# Designing a minibinder for pyridoxamine 5'-phosphate oxidase

The target is pyridoxamine 5'-phosphate oxidase from Actinomycetes.

Target sequence: MSIPVAVDELAEALAPFADAFLMTTDPSTVPARVKVVSVRPVLDDGVLVVTAPGRGSLANAGANPVVTVLWPPVEEGGMSLIVDGDAEVRNGGLRVRPTGGVLHRPAGEGHGA

Starting binder: MKRTLYYRVSRTSPETGKEYVLYIEVVDDDGRITIDIRAGEKAGPPSPPESNFVSLELIDAIADRALKLIESL

The two are predicted to dock like this:
Amino acid sequence: MSIPVAVDELAEALAPFADAFLMTTDPSTVPARVKVVSVRPVLDDGVLVVTAPGRGSLANAGANPVVTVLWPPVEEGGMSLIVDGDAEVRNGGLRVRPTGGVLHRPAGEGHGA
Amino acid sequence: MKRTLYYRVSRTSPETGKEYVLYIEVVDDDGRITIDIRAGEKAGPPSPPESNFVSLELIDAIADRALKLIESL
């Protein structure tokens, strides 16, 4: 089950979430490798600010600005928030301009209910 | 303390129909989680038994999203 989240709705959608994962790609291999790191992004005037995601993620985002941020469900059985965006490396962190989002719950998780 | 788990997940891209075997290395370094995903590689060493410190639901979500990122390049 996926519910689209417009970029201008992100502030409200993010309110219950905190801990996330930043996903970046290393295009130096074929197929590209994906690096995921735990982060705690903050939405600042429509931009996701990621402080100190690590050198690997910074290098990846510098080579390929297309990134994904995934907030796992806060409650068991809840929905994930997944936001795609374009990243800019800034002061040892990333500024991610969101391009789209979804609230997502895998269809199979609710079968026992 | 530092813990490492390995997962091997098969996926078929819904967009391209291409089949991938994703090798997923999860490292927990005192609560800092780092995950590395490679596609099409031979099998790595097996995961340590019974000690999953991340949910399989998280692994599945990350694997599905990793396909999308890989194919966007």

Every structure and every change in binding here is predicted, not measured.

## 1. Glu57→Ala/Leu58→Phe

Predicted affinity for the Glu57→Ala/Leu58→Phe design stays about the same. On the binder's helix, Phe58 keeps leucine's contact with target Phe21 and also reaches target Leu70. Ala57 grazes target Pro106 and Glu109, where glutamate had no steady partner. The added contact brings no clear benefit, so the starting binder remains the incumbent, the design to beat.

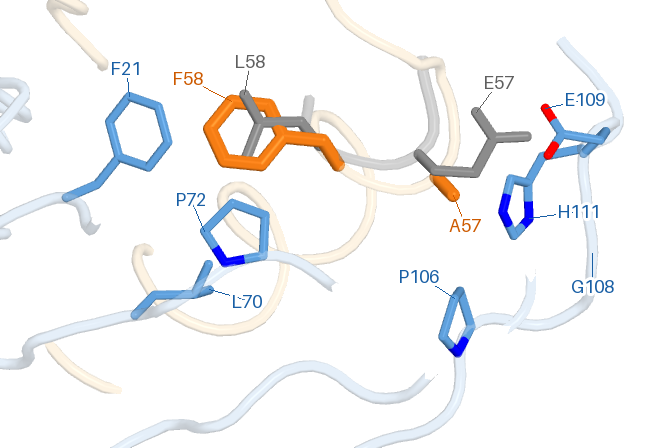
Leu58→Phe and Glu57→Ala, with old side chains in gray, new ones in orange, and target residues including Phe21, Leu70, Pro106 and Glu109 in blue. Only one of the repeated predictions is pictured each time, with dashes for its possible hydrogen bonds; the text goes by what most predictions agree on, which may be fewer bonds.

## 2. Ala61→Ile/Leu73→Gln

Computed scoring places Ala61→Ile/Leu73→Gln above the incumbent. On the helix, Ala61 only brushed target Leu70, whereas isoleucine settles against the target's Leu70, His104 and Pro106. At the binder's tail, Leu73 lay against target Thr25, Pro27 and Asn64; glutamine hydrogen-bonds to Thr25 and Asn64 and rests on target Ala32. Filling a largely nonpolar gap and pairing polar groups could each help. Both mutations carry forward.

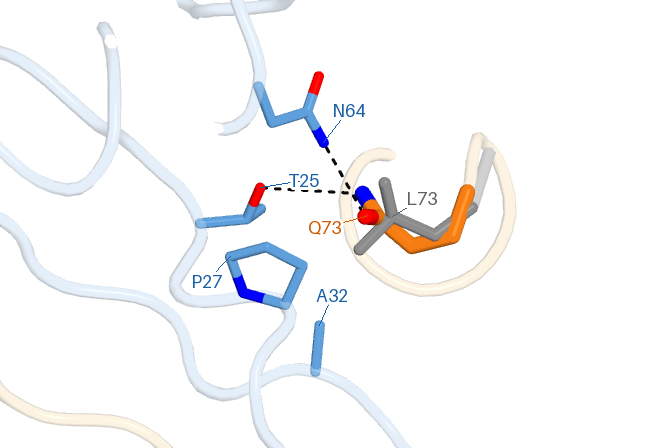
Leu73→Gln with target Thr25, Pro27, Ala32 and Asn64.

## 3. Ile33→Ser/Ile62→Tyr

Relative to the incumbent, Ile33→Ser/Ile62→Tyr is predicted to strongly disfavor complex formation. Ile33, on the binder's third strand, covered target Phe21 and paired backbones with target Ser38. Serine still hydrogen-bonds to Ser38 but loses both the pairing and the nonpolar contact. On the helix, Tyr62 meets target Phe21 instead of Val36. Either a frayed strand or an ill-fitting ring could be responsible.

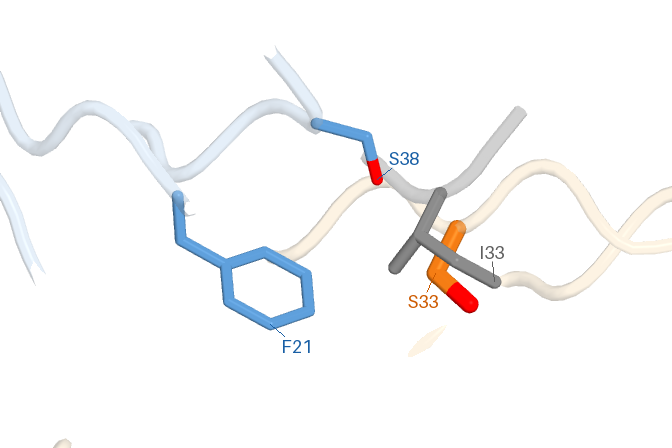
Ile33→Ser with target Phe21 and Ser38.

## 4. Ala39→Met/Ala66→Phe

For the Ala39→Met/Ala66→Phe design, the modelled strength of binding shrinks sharply. Strand position 39 still touches target Pro31, and helix position 66 still touches target Val34. Nearby, however, binder Leu69, Ile70 and Gln73 lose their respective interactions with target Met23, Val34 and Thr25. The added bulk may pry the helix's end away, despite new contacts earlier along it.

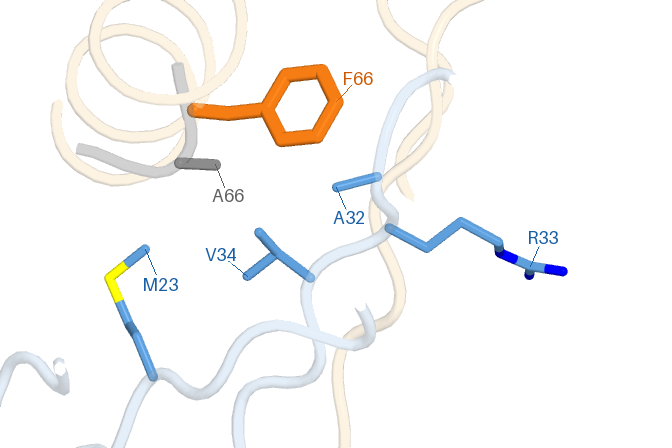
Ala66→Phe with target Met23, Ala32, Arg33 and Val34.

## 5. Glu57→Leu/Ile62→Trp

Predicted affinity for the Glu57→Leu/Ile62→Trp design goes down. Leu57 lies against target Pro106, as the incumbent's glutamate does. Trp62 keeps target Val36 and adds target Phe21, but binder Ile37 loses its side-chain contact with target Val34. As with tyrosine, a ring at helix position 62 may crowd the strand, though neither is tested alone.

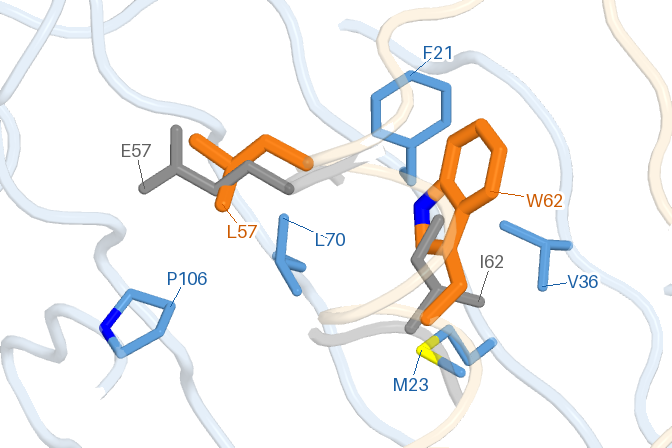
Ile62→Trp and Glu57→Leu with target Phe21, Met23, Val36, Leu70 and Pro106.

## 6. Glu57→Tyr/Ala66→Val

Scored computationally, Glu57→Tyr/Ala66→Val falls below the incumbent. Tyr57 extends glutamate's contact with target Pro106 to Pro73, and Val66 stays on target Val34. Meanwhile, binder Ile70 trades target Val34 for Pro31, and binder Ile61 and Gln73 leave target His104 and Ala32. Both designs that enlarge Ala66 dislodge Ile70, suggesting there is little room beneath this stretch of helix.

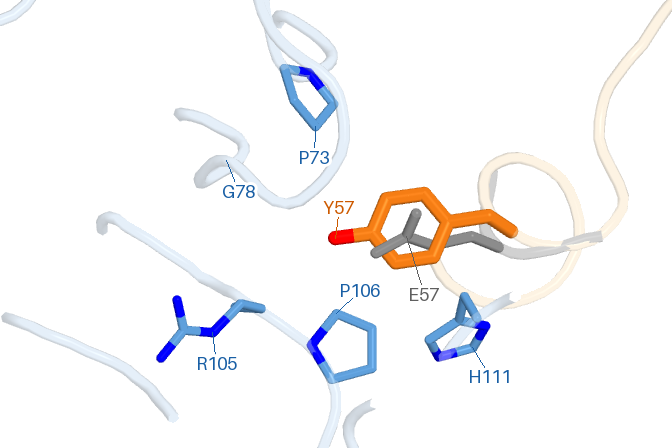
Glu57→Tyr with target residues including Pro73, Arg105 and Pro106.

## 7. Ile35→Glu/Gln73→Thr

Compared with the incumbent, Ile35→Glu/Gln73→Thr is expected to disfavor complex formation. On the strand, Glu35 preserves isoleucine's backbone pairing and side-chain contact with target Val36, but puts a charge against a greasy surface. At the tail, the shorter Thr73 touches target Thr25 without glutamine's hydrogen bonds. Either change could plausibly carry a cost.

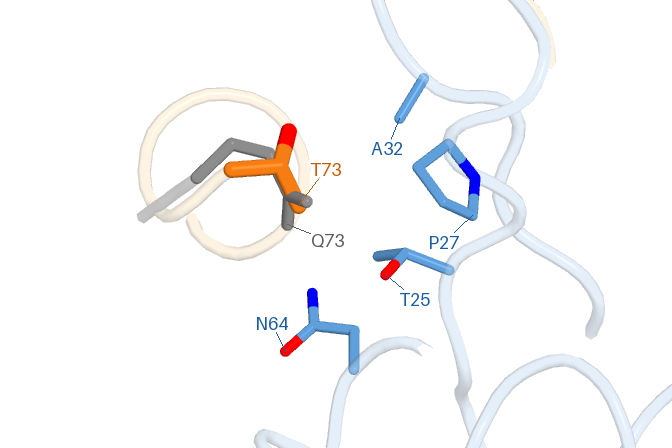
Gln73→Thr with target Thr25, Pro27, Ala32 and Asn64.

## 8. Val26→Ala/Lys68→Val

For the Val26→Ala/Lys68→Val design, the predicted strength of binding grows. Neither position 26, on the second strand, nor position 68, on the helix, steadily touches the target before or after. Lys68 formed a salt bridge with target Asp84 in the starting binder, but the incumbent had already lost it. The contacts don't explain the gain, which might arise within the binder's own fold. Both mutations join the incumbent.

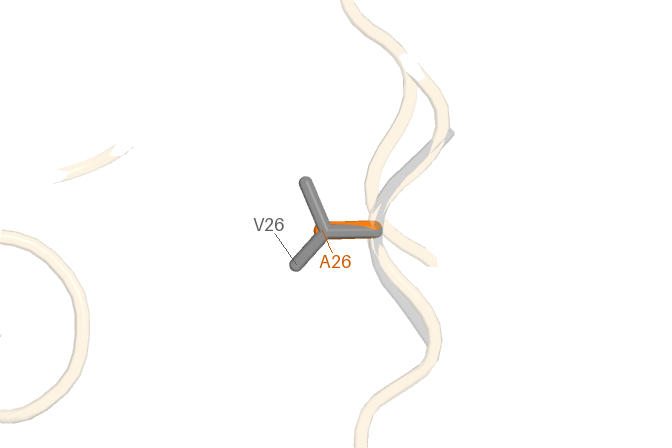
Val26→Ala, with no target residue near enough to draw.

## 9. Gly40→Glu/Ser51→Lys

Predicted affinity for the Gly40→Glu/Ser51→Lys design drops steeply. Strand position 40 and loop position 51 have no lasting target contact in either form. Elsewhere, binder Ile62 leaves target Val36, while binder Leu58 and Ile70 pick up target Pro72 and Pro31. These shifts hardly explain so large a drop; perhaps the fold needs glycine's small size or backbone freedom.

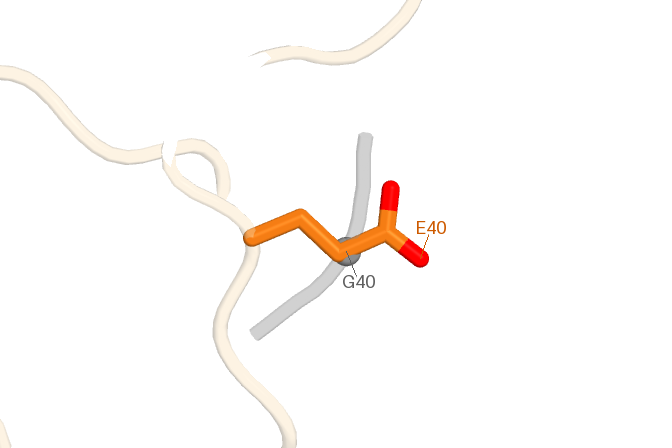
Gly40→Glu, with no target residue in drawing range.

## 10. Pro48→Tyr/Val54→Ile

Computed scoring puts Pro48→Tyr/Val54→Ile roughly level with the incumbent. Neither loop position engages the target before or after. Binder Leu58 again gains target Pro72 and binder Ile62 again loses target Val36, so that exchange need not be costly. The incumbent stays.

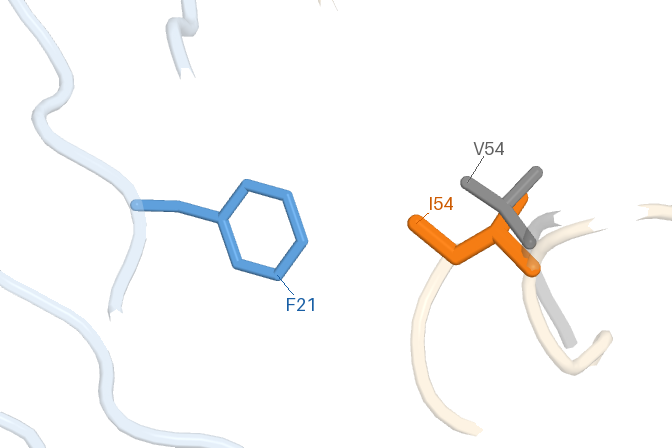
Val54→Ile with target Phe21.

## 11. Arg38→Ser/Lys42→Gly

Relative to the incumbent, Arg38→Ser/Lys42→Gly is predicted to leave complex formation essentially unaffected. On the strand, serine touches target Arg33 as arginine did, while loop position 42 remains without a steady partner. Removing a positive charge beside another might seem attractive, but no net benefit appears, and neither mutation is kept.

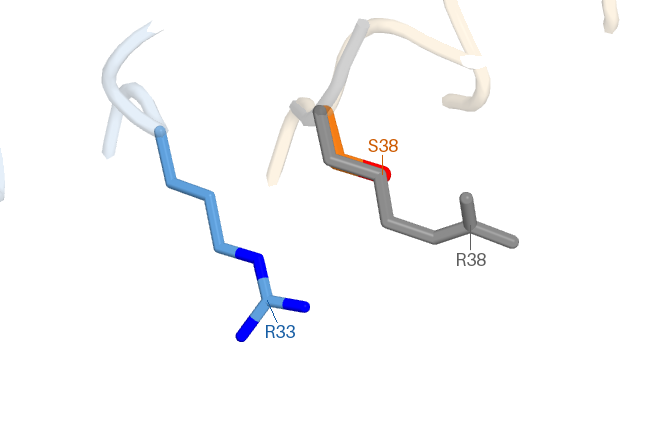
Arg38→Ser with target Arg33.

## 12. Arg11→Leu/Ser51→Lys

For the Arg11→Leu/Ser51→Lys design, computed binding weakens. Position 11, on the first strand, and loop position 51 have no steady target contact either way, yet binder Ile61 and Ile62 lose target Leu70 and Val36. The effect is presumably indirect. Ser51→Lys now features in two setbacks, making it a suspect without isolating it.

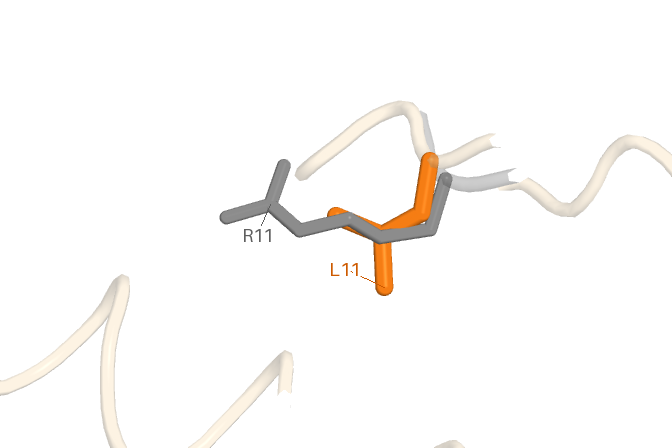
Arg11→Leu, with no target residue close enough to show.

## 13. Ile37→Gly/Leu69→Tyr

Predicted affinity for the Ile37→Gly/Leu69→Tyr design falls a long way. Gly37 keeps the backbone pairing with target Val34 but has no side chain to cover it, and glycine generally destabilizes strands. On the helix, Leu69 nestled among target Met23, Thr25, Val66 and Val67; tyrosine loses Val67 and hydrogen-bonds to target Thr68. Binder Ile61, Arg65 and Ala66 also shed contacts. The new hydrogen bonding apparently cannot offset the lost packing.

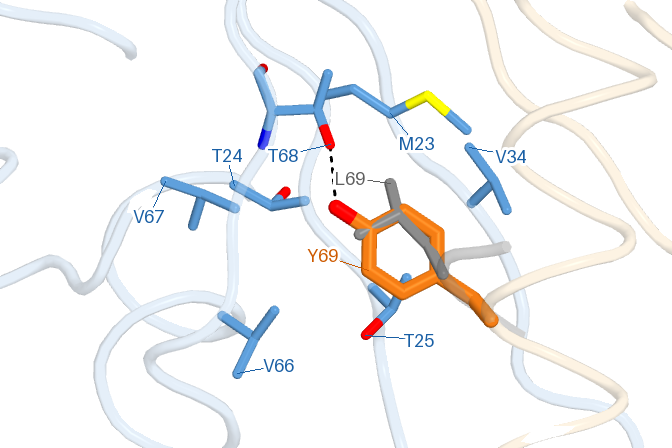
Leu69→Tyr with target residues including Met23, Thr25, Val66, Val67 and Thr68.

## 14. Gly31→Gln/Asp36→Pro

Scored computationally, Gly31→Gln/Asp36→Pro comes out about even with the incumbent. Loop position 31 loses a glancing contact with target Ser38. On the strand, Pro36 only skims target Val34 and Lys35, giving up aspartate's salt bridge to that lysine. The bridge may be dispensable, or binder Arg32 may compensate through new hydrogen bonds to the backbone of target Ala52 and Pro53. Neither mutation carries forward.

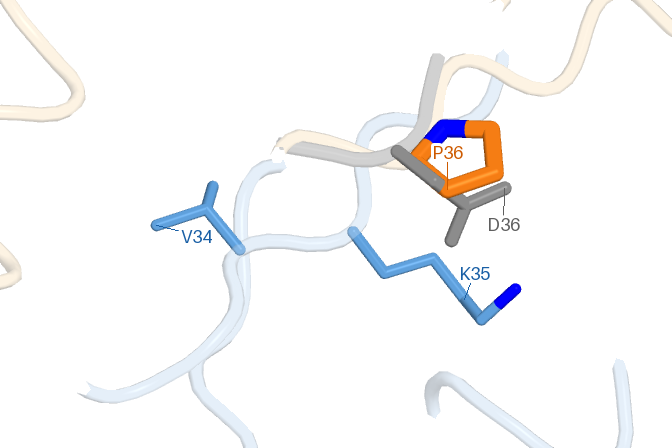
Asp36→Pro with target Val34 and Lys35.

## 15. Ile35→Asp/Leu69→Met

Against the incumbent, Ile35→Asp/Leu69→Met is expected to disfavor complex formation heavily. Asp35 loses both backbone pairing and side-chain contact with target Val36. Met69 stays near leucine's site, swapping target Val66 for Thr24. The whole binder shifts, and its Ile33, Ile37 and Ala39 lose interactions too. Aspartate, charged and a poorer strand former than glutamate, may be unzipping the paired strands, though methionine could contribute.

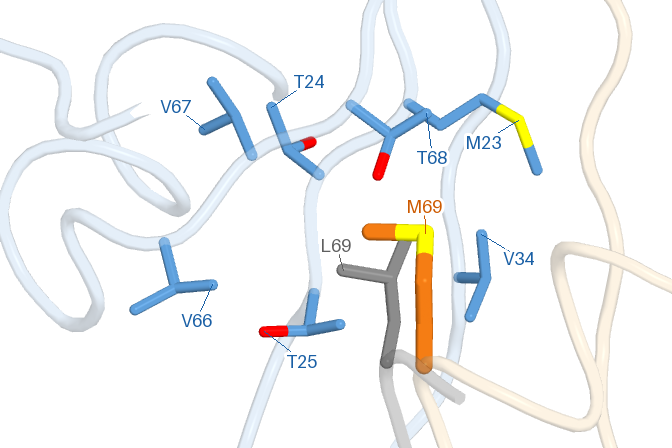
Leu69→Met with target residues including Met23, Thr24, Thr25, Val66 and Val67.

## 16. Glu57→Trp/Leu69→Ser

For the Glu57→Trp/Leu69→Ser design, the modelled strength of binding shrinks greatly. Trp57 keeps target Pro106 and adds Pro73, but little Ser69 gives up leucine's snug fit and merely grazes target Thr25 and Val34. Binder Ile70 loses target Val34, and binder Gln73 its hydrogen bond to target Thr25. A gap beneath the helix is a likely explanation.

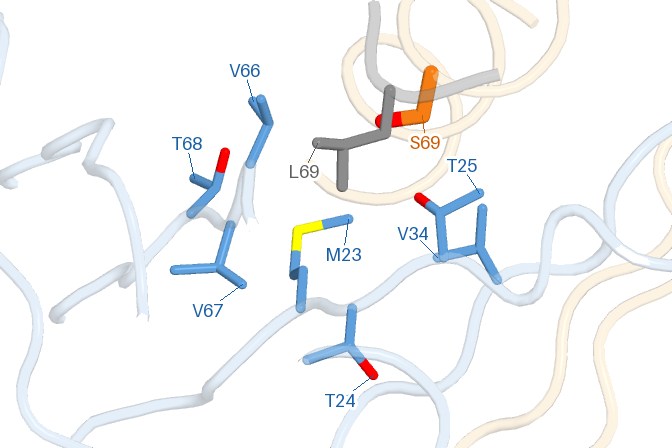
Leu69→Ser with target residues including Met23, Thr25, Val34, Val66 and Val67.

## The final design

The best binder is design 8, which carries Val26→Ala/Ala61→Ile/Lys68→Val/Leu73→Gln. It is predicted to bind far better than the start, and its interface is modelled with confidence.

Final binder: MKRTLYYRVSRTSPETGKEYVLYIEAVDDDGRITIDIRAGEKAGPPSPPESNFVSLELIDIIADRALVLIESQ

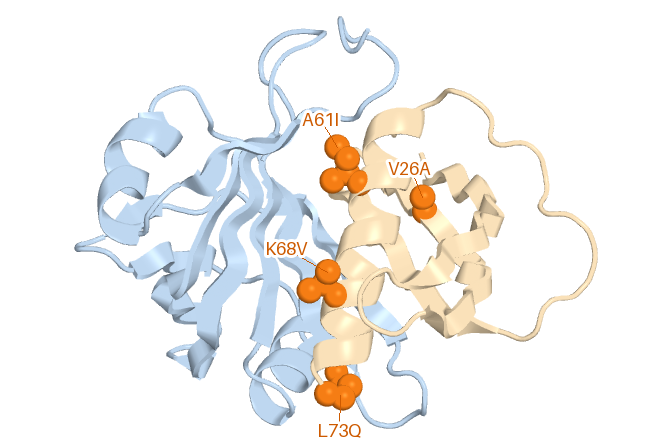
The whole final complex, with the target in pale blue, the binder in pale orange, and side chains that differ from the start as orange spheres.

## What this target wants

The predictions favor a strand that extends the target's sheet and a helix that covers the sheet's face. Because mutations come in pairs, preferences at single positions are inferences.

On the binder's strand, Ile33, Ile35 and Ile37 pair backbones with target Ser38, Val36 and Val34, while their side chains cover target Phe21, Val36 and Val34. Branched, nonpolar residues appear to suit all three. Binder positions 36 and 38, beside target Lys35 and Arg33, look more tolerant.

On the helix, the predictions favor medium-sized aliphatic side chains: Ile61 against target Leu70 and Pro106, Ile62 near target Val36, Leu69 among target Met23, Thr25, Val66 and Val67, and Ile70 against target Val34. Binder position 66 seems best kept as small as alanine, while 58 accepts leucine or phenylalanine beside target Phe21. Polar contacts complete the fit, with binder Arg65, never varied here, bridging to target Asp84 and binder Gln73 hydrogen-bonding to target Thr25.

In the binder, the predictions argue against acidic residues at 35, stripping the side chain down at 33, 37 or 69, and aromatic rings at 62, 66 or 69. They also suggest caution in replacing Gly40 or Ser51, even though neither steadily touches the target.